# Nanobody variants against a Bacillota carrier domain-containing protein

Target, a carrier domain-containing protein from Bacillota (possibly one domain of it): MQQSPVTVEQIITMISEVKQDPSCLTRLDRDSDIIHDAGLDSIQLIHFILRVEDDFNVEIDFEEFDMEHLGSIQAFCNFVSLEANQGQAVEEQVKTV

Starting nanobody (VHH): EVQLVESGGGVVQPGGSLRLSCAASGFDFKYYIMAWYRQAAGIERELIASIDFFGEINYVDSVKGRFTISRDNSENTMYLQMNSLRAEDTGLYYCARQKFFLLRADYWGQGTLVTVSS

The site combined helices and loops. The target offered hydrophobic side chains, including Ile35, Leu45, Ile46, Ile49, Phe62, Phe65 and Met67, alongside polar His36 and Ser42 and acidic Asp33, Asp41, Glu63 and Glu68.

All structures and effects on binding were computed predictions, not measurements. Numbering is sequential along each chain and follows no antibody scheme. Below, residues belong to the binder unless assigned to the target. Each mutant was built on, and compared with, the best design so far, called the parent.

## CDR2 and the hydrophobic residues of CDR3

The predicted outcome of F53L for engagement of the target was a large improvement. The starting nanobody could not be placed reliably, whereas the mutant settled with Leu53 grazing target Ile35, His36 and Met67. Such light contact suggested that the gain came from removing a ring too bulky for the position. This mutant became the parent.

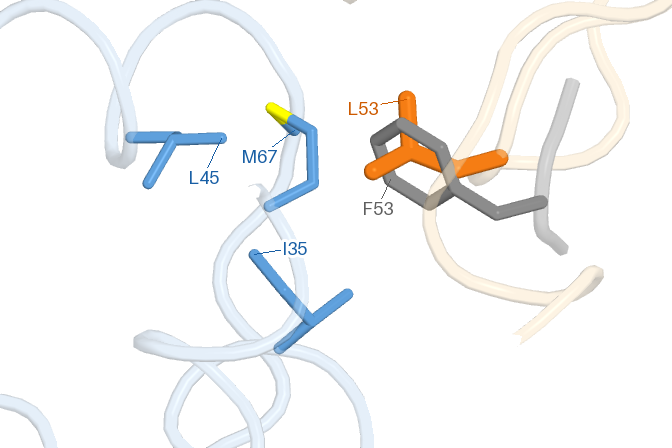
F53L near target Ile35, Leu45 and Met67, with the old side chain gray, the new one orange and target residues blue. Each close-up shows one of several predicted models, with close polar atoms joined by dashes; a bond that most other predictions lack is treated as absent in the text.

Through F54V+F100I+L102V the binder was modified, and its predicted affinity fell steeply. Phe54 had rested against target Ile35, Asp41, Ser42 and Leu45, but valine only skimmed that area. Ile100 kept target Ser42 and Leu45 while losing Ile46 and Met67, and Val102 retained leucine's partners. The smaller side chains probably could not cover the surface the two rings had covered.

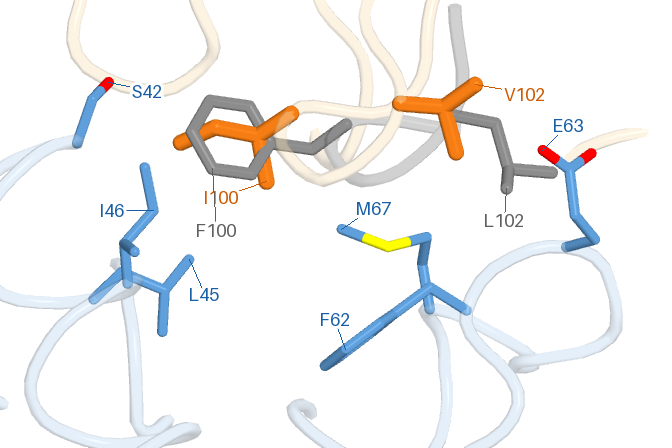
F100I and L102V with target Ser42, Leu45, Ile46, Phe62, Glu63 and Met67.

With K30H+F54L+F100Y on the binder, computed affinity decreased sharply relative to the parent. No dependable binding mode remained. In the parent, Lys30 had lain against target His36 and both phenylalanines against target Leu45. Losing one ring or adding a hydroxyl to the other may have spoiled that packing, but the effects were inseparable.

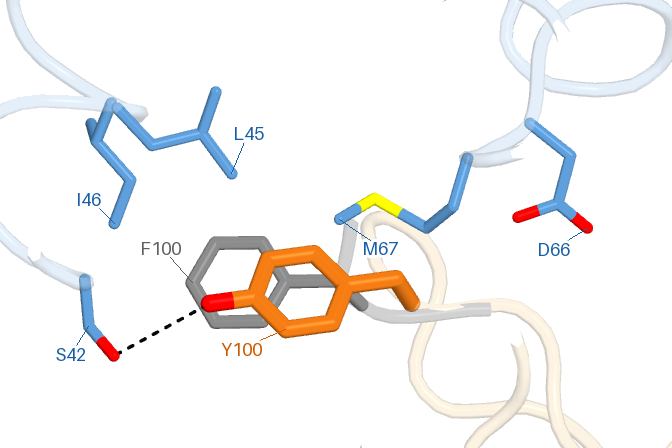
F100Y with target Ser42, Leu45, Ile46, Asp66 and Met67.

The modelled outcome of L53G+L102I+R104Y was a large loss of engagement. The mutant's placement was uncertain, leaving only the old contacts as a guide. Tyrosine could not reproduce the salt bridge from Arg104 to target Glu63, isoleucine altered the shape presented to target Phe62, and glycine may have loosened CDR2.

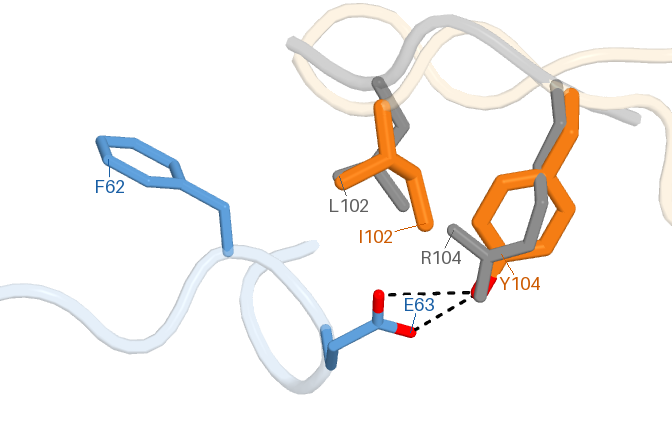
L102I and R104Y with target Phe62 and Glu63.

## Around the target's acidic residues

When the binder was modified through D28S+E56D+A105P, its expected affinity held about steady. Ser28 preserved the backbone hydrogen bond and packing with target Glu68 and added another hydrogen bond, while Tyr32 stopped packing there. Residue 56 still brushed target Ser42, and residue 105 had no lasting contact before or after. The mutations seemed tolerated but were not carried forward.

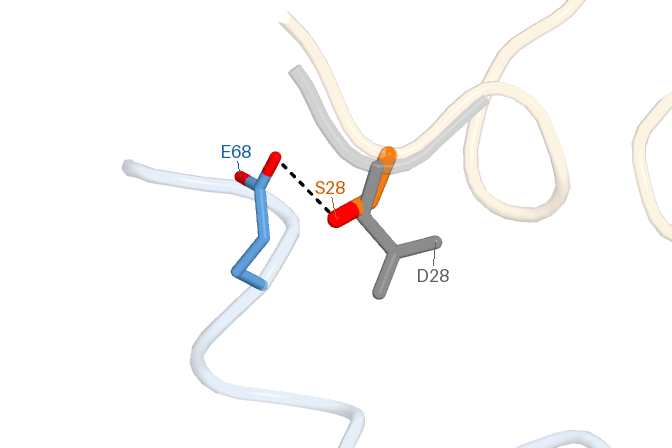
D28S with target Glu68.

For mutant G55D+L102R+L103P, predicted affinity decreased relative to the parent. Arg102 gained a salt bridge and a backbone hydrogen bond with target Glu63 but gave up leucine's packing against target Phe62. Lys99 also lost its bonds to the backbone of those two residues, and positions 55 and 103 stayed out of contact. The new charge pair apparently did not repay the losses.

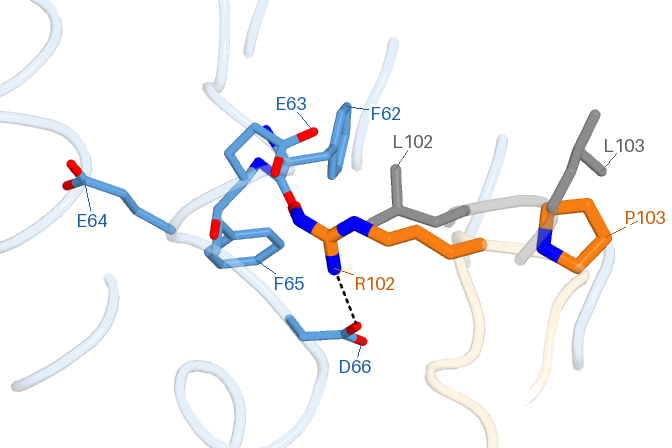
L102R and L103P with the target stretch from Phe62 to Asp66.

The computed outcome of Y31F+Y32I+K99L for binding was a heavy loss. Phe31 still packed broadly but lacked the hydroxyl for a hydrogen bond to target Asp33. Ile32 kept target Met67 and lost Glu68. Leu99 only grazed target Glu63, where lysine had bonded to the backbone of target Phe62, Glu63 and Phe65. Removing these polar interactions together probably cost more than nonpolar packing could return.

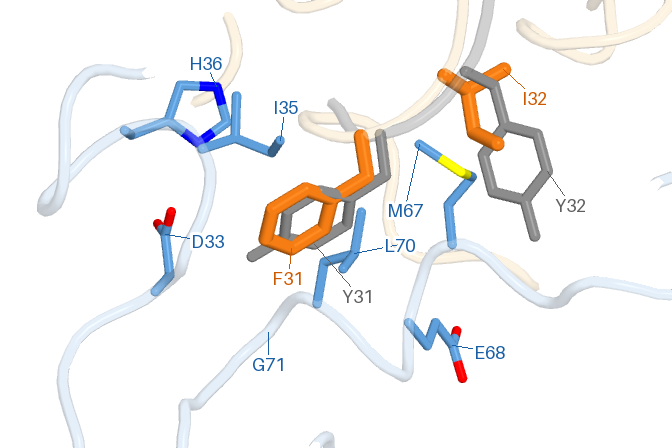
Y31F and Y32I with target Asp33, Ile35, His36, Met67, Glu68, Leu70 and Gly71.

Through Y31V+Y32L+R104K the binder was altered, and its modelled affinity fell a long way. No trustworthy complex emerged. Lysine conserved the charge that had paired with target Glu63, so the likelier cause was removal of the tyrosines, which had spanned target Asp33, His36, Met67, Glu68 and Gly71.

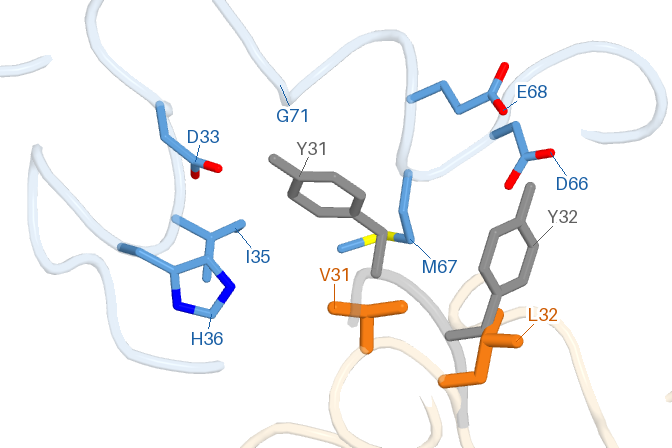
Y31V and Y32L with target Asp33, Ile35, His36, Asp66, Met67, Glu68 and Gly71.

## Near target Ser42 and along CDR3

With E56N+L103P+A105P on the binder, predicted affinity increased relative to the parent. Asn56 touched target Ser42 as lightly as glutamate had, and positions 103 and 105 remained without steady contact, although Leu53 now packed against target Ile35. The contacts explained little. Removing a negative charge near an acidic target may have helped, as may stiffening CDR3 with prolines. All three mutations passed into the new parent.

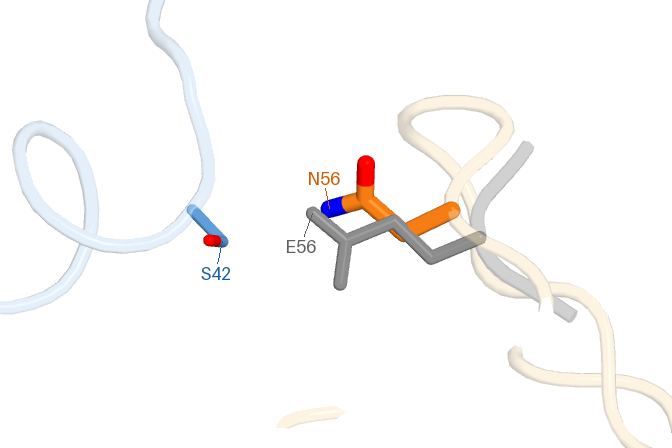
E56N with target Ser42.

The expected outcome of F54M+K99T+F100D for engagement was a large loss. The nanobody no longer had a well-defined position. Both rings that had met target Leu45 were gone, as was the lysine that had reached the target backbone. Aspartate at 100 would also bring a charge toward target Leu45 and Ile46, a probable mismatch.

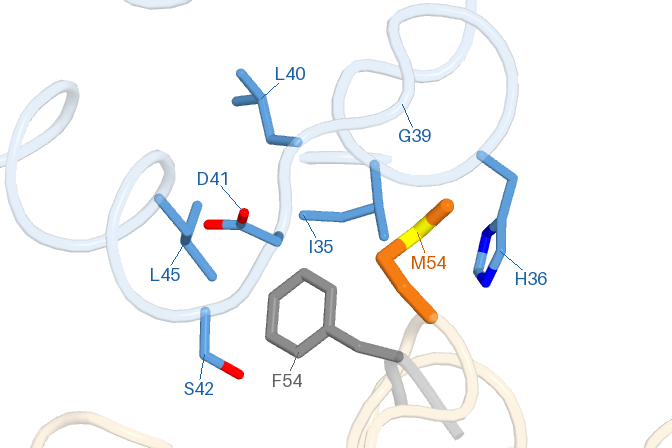
F54M with target Ile35, His36, Gly39, Leu40, Asp41, Ser42 and Leu45.

Once the binder was modified through Y32M+N56Y+F100N, its computed affinity fell sharply. The complex was too uncertain to read new contacts from. Small, polar asparagine was plausibly a poor substitute for Phe100 against target Ser42, Leu45 and Ile46. Loss of the Tyr32 hydrogen bond to target Glu68, or extra bulk at 56, could also have contributed.

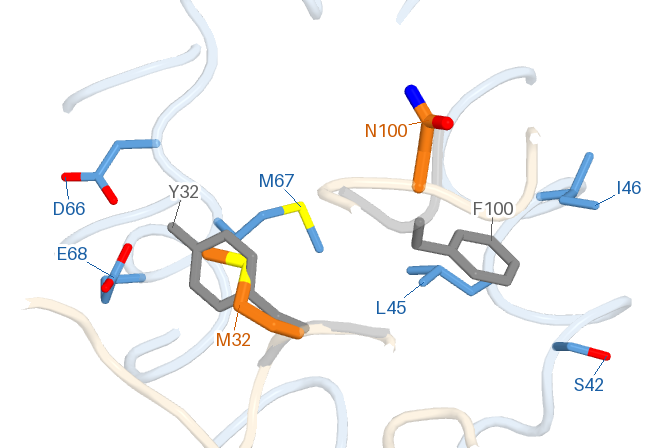
F100N and Y32M, laid onto the parent's pose, with target Ser42, Leu45, Ile46, Asp66, Met67 and Glu68.

For mutant F54H, modelled affinity decreased greatly relative to the parent. Phenylalanine had packed against target Ile35, Leu40, Asp41, Ser42 and Leu45. Histidine kept only the Ile35 packing and formed a hydrogen bond to the target Leu40 backbone. Phe100 also lost target Ser42, and Phe101 lost target Leu45. This single mutation indicated that a large nonpolar ring suited position 54 and might help seat CDR3 as well.

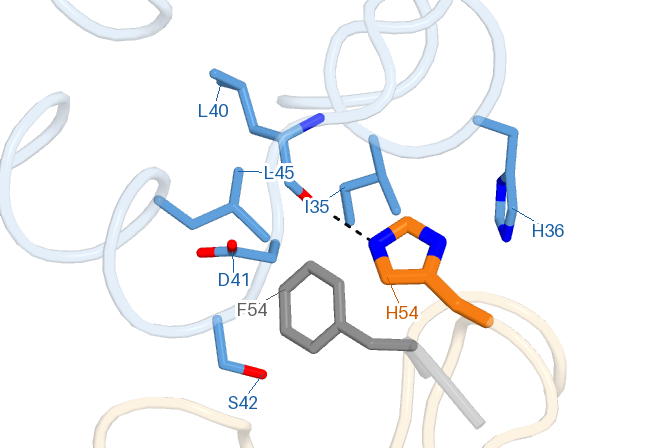
F54H with target Ile35, His36, Leu40, Asp41, Ser42 and Leu45.

The predicted outcome of L102Y for binding was a severe loss. Tyrosine stayed against target Glu63 but left target Phe62, and Lys99 lost its hydrogen bond to that residue's backbone. The longer, more rigid side chain apparently fitted this target loop less well than leucine.

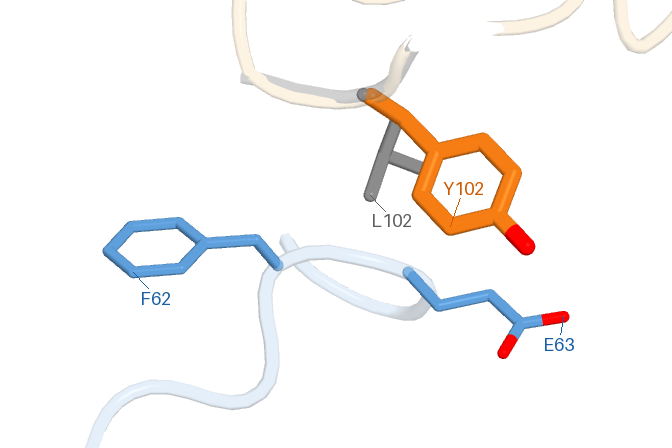
L102Y with target Phe62 and Glu63.

Through F29I+K99P+P103K the binder was modified, and its predicted affinity rose. Pro99 gave up lysine's hydrogen bonds to the target backbone and only grazed target Met67, while Tyr32 lost target Glu68. In exchange, Leu53 gained a backbone hydrogen bond with target His36, and Phe100 reached target Met67. Positions 29 and 103 had no steady contact in either form. Proline may have favored a better CDR3 shape, though no mutation could be credited alone. This mutant became the parent.

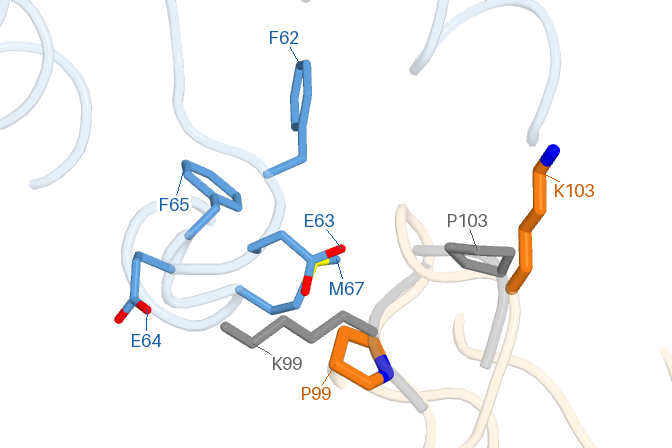
K99P and P103K with target Phe62, Glu63, Glu64, Phe65 and Met67.

## Contacts with target His36, Glu63 and Glu68

With K30N+L53Y+F54Q on the binder, expected affinity dropped far below the parent's. No reliable arrangement was found. Lys30 and Leu53 had both made backbone hydrogen bonds with target His36. Restoring a ring at 53 and putting a polar residue in place of Phe54 each went against an earlier single-mutation result, so either might have been responsible.

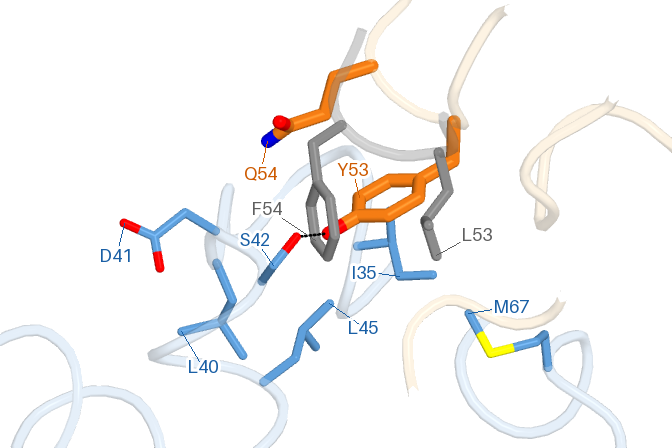
L53Y and F54Q with target Ile35, Leu40, Asp41, Ser42, Leu45 and Met67.

The computed outcome of L53E for engagement was a loss. Glutamate kept both the packing against target Ile35 and the backbone hydrogen bond with target His36, so the contacts did not explain it. A carboxylate may have been costly to desolvate beside a hydrophobic residue on an acidic target.

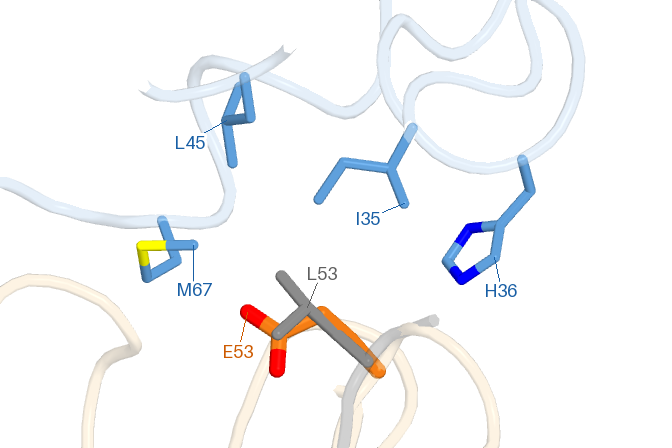
L53E with target Ile35, His36, Leu45 and Met67.

When the binder was changed through P99K+K103P+R104P, its modelled affinity fell. Lys99 recovered its hydrogen bonds to the target backbone, and Leu102 regained target Phe62. However, Pro104 could not keep the salt bridge to target Glu63, and Phe100 lost target Met67. The missing bridge was a plausible cause, although two mutations from the preceding improvement were undone at the same time.

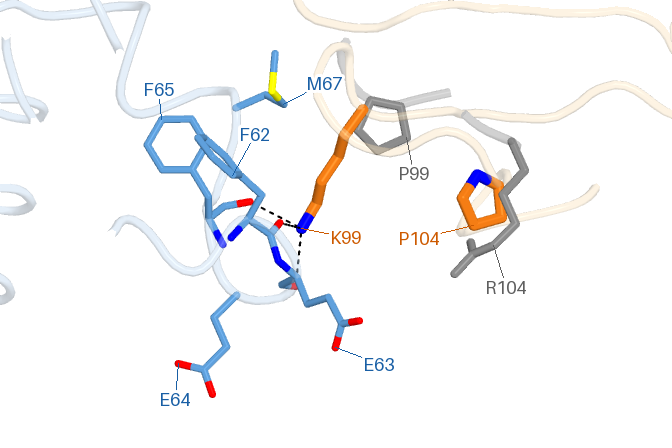
P99K and R104P with target Phe62, Glu63, Glu64, Phe65 and Met67.

For mutant D28R+K30N+Y32V, predicted affinity decreased steeply relative to the parent. Arg28 kept the backbone hydrogen bond with target Glu68 and replaced a close approach of like charges with packing. Asn30 retained lysine's contacts with target His36. Val32, however, no longer reached target Met67, and Tyr31, Leu53 and Phe100 each lost some packing. Shortening residue 32 may have unsettled the wider interface, though its effect was not isolated.

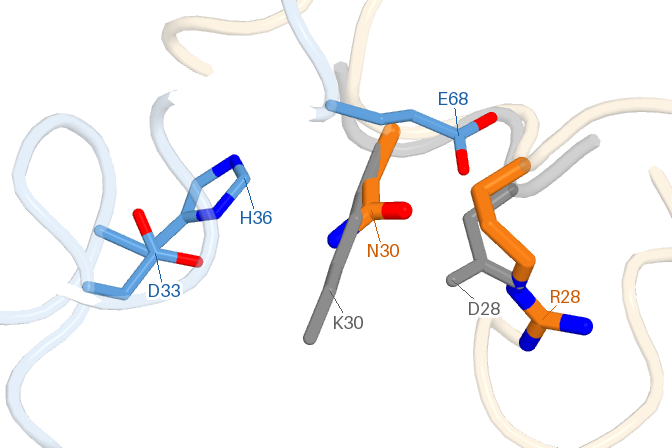
K30N and D28R with target Asp33, His36 and Glu68.

## The whole interface

The best-ranked design was the one produced by F29I+K99P+P103K. Relative to the start it carried F29I+F53L+E56N+K99P+L103K+A105P, and it had far better predicted binding and a confidently modelled interface.

Final sequence: EVQLVESGGGVVQPGGSLRLSCAASGFDIKYYIMAWYRQAAGIERELIASIDLFGNINYVDSVKGRFTISRDNSENTMYLQMNSLRAEDTGLYYCARQPFFLKRPDYWGQGTLVTVSS

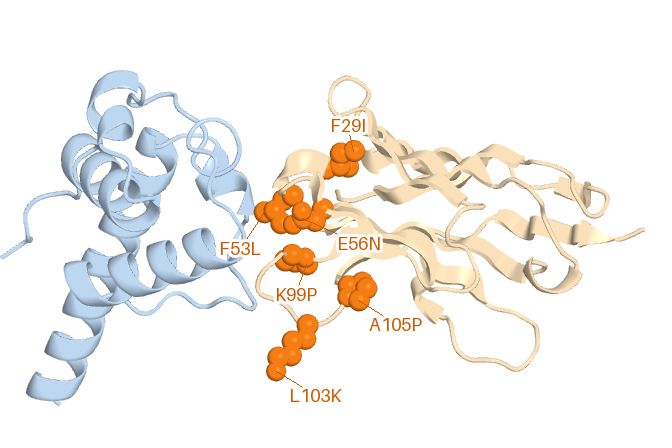
The final complex, with the target pale blue, the binder pale orange and side chains that differ from the start as orange spheres.

The predictions favored a nonpolar aromatic center. Phe54 lay across target Ile35, Leu40, Asp41, Ser42 and Leu45, and Phe100 across target Ser42, Leu45, Ile46 and Met67. Phe101, which was never varied, met target Leu45, Ile49, Phe62, Phe65 and Met67. Beside these rings, medium-sized aliphatic leucine was preferred at 53 and 102. Single mutations supported the choices at 53, 54 and 102, while the evidence at other varied positions came from combinations.

At the rim, the favored design kept Tyr31 for broad packing and a hydrogen bond to target Asp33, Tyr32 against target Met67, and positively charged Arg104 opposite target Glu63. Residues 28 and 30 made backbone hydrogen bonds that could survive a change of side chain, and CDR3 accommodated prolines at 99 and 105.

The predictions argued against a ring or an acid at 53, smaller or more polar residues at 54 and 100, tyrosine at 102, and replacement of the CDR1 tyrosines. They also did not reward a new hydrogen bond or salt bridge at 54 or 102 when it came at the expense of hydrophobic packing.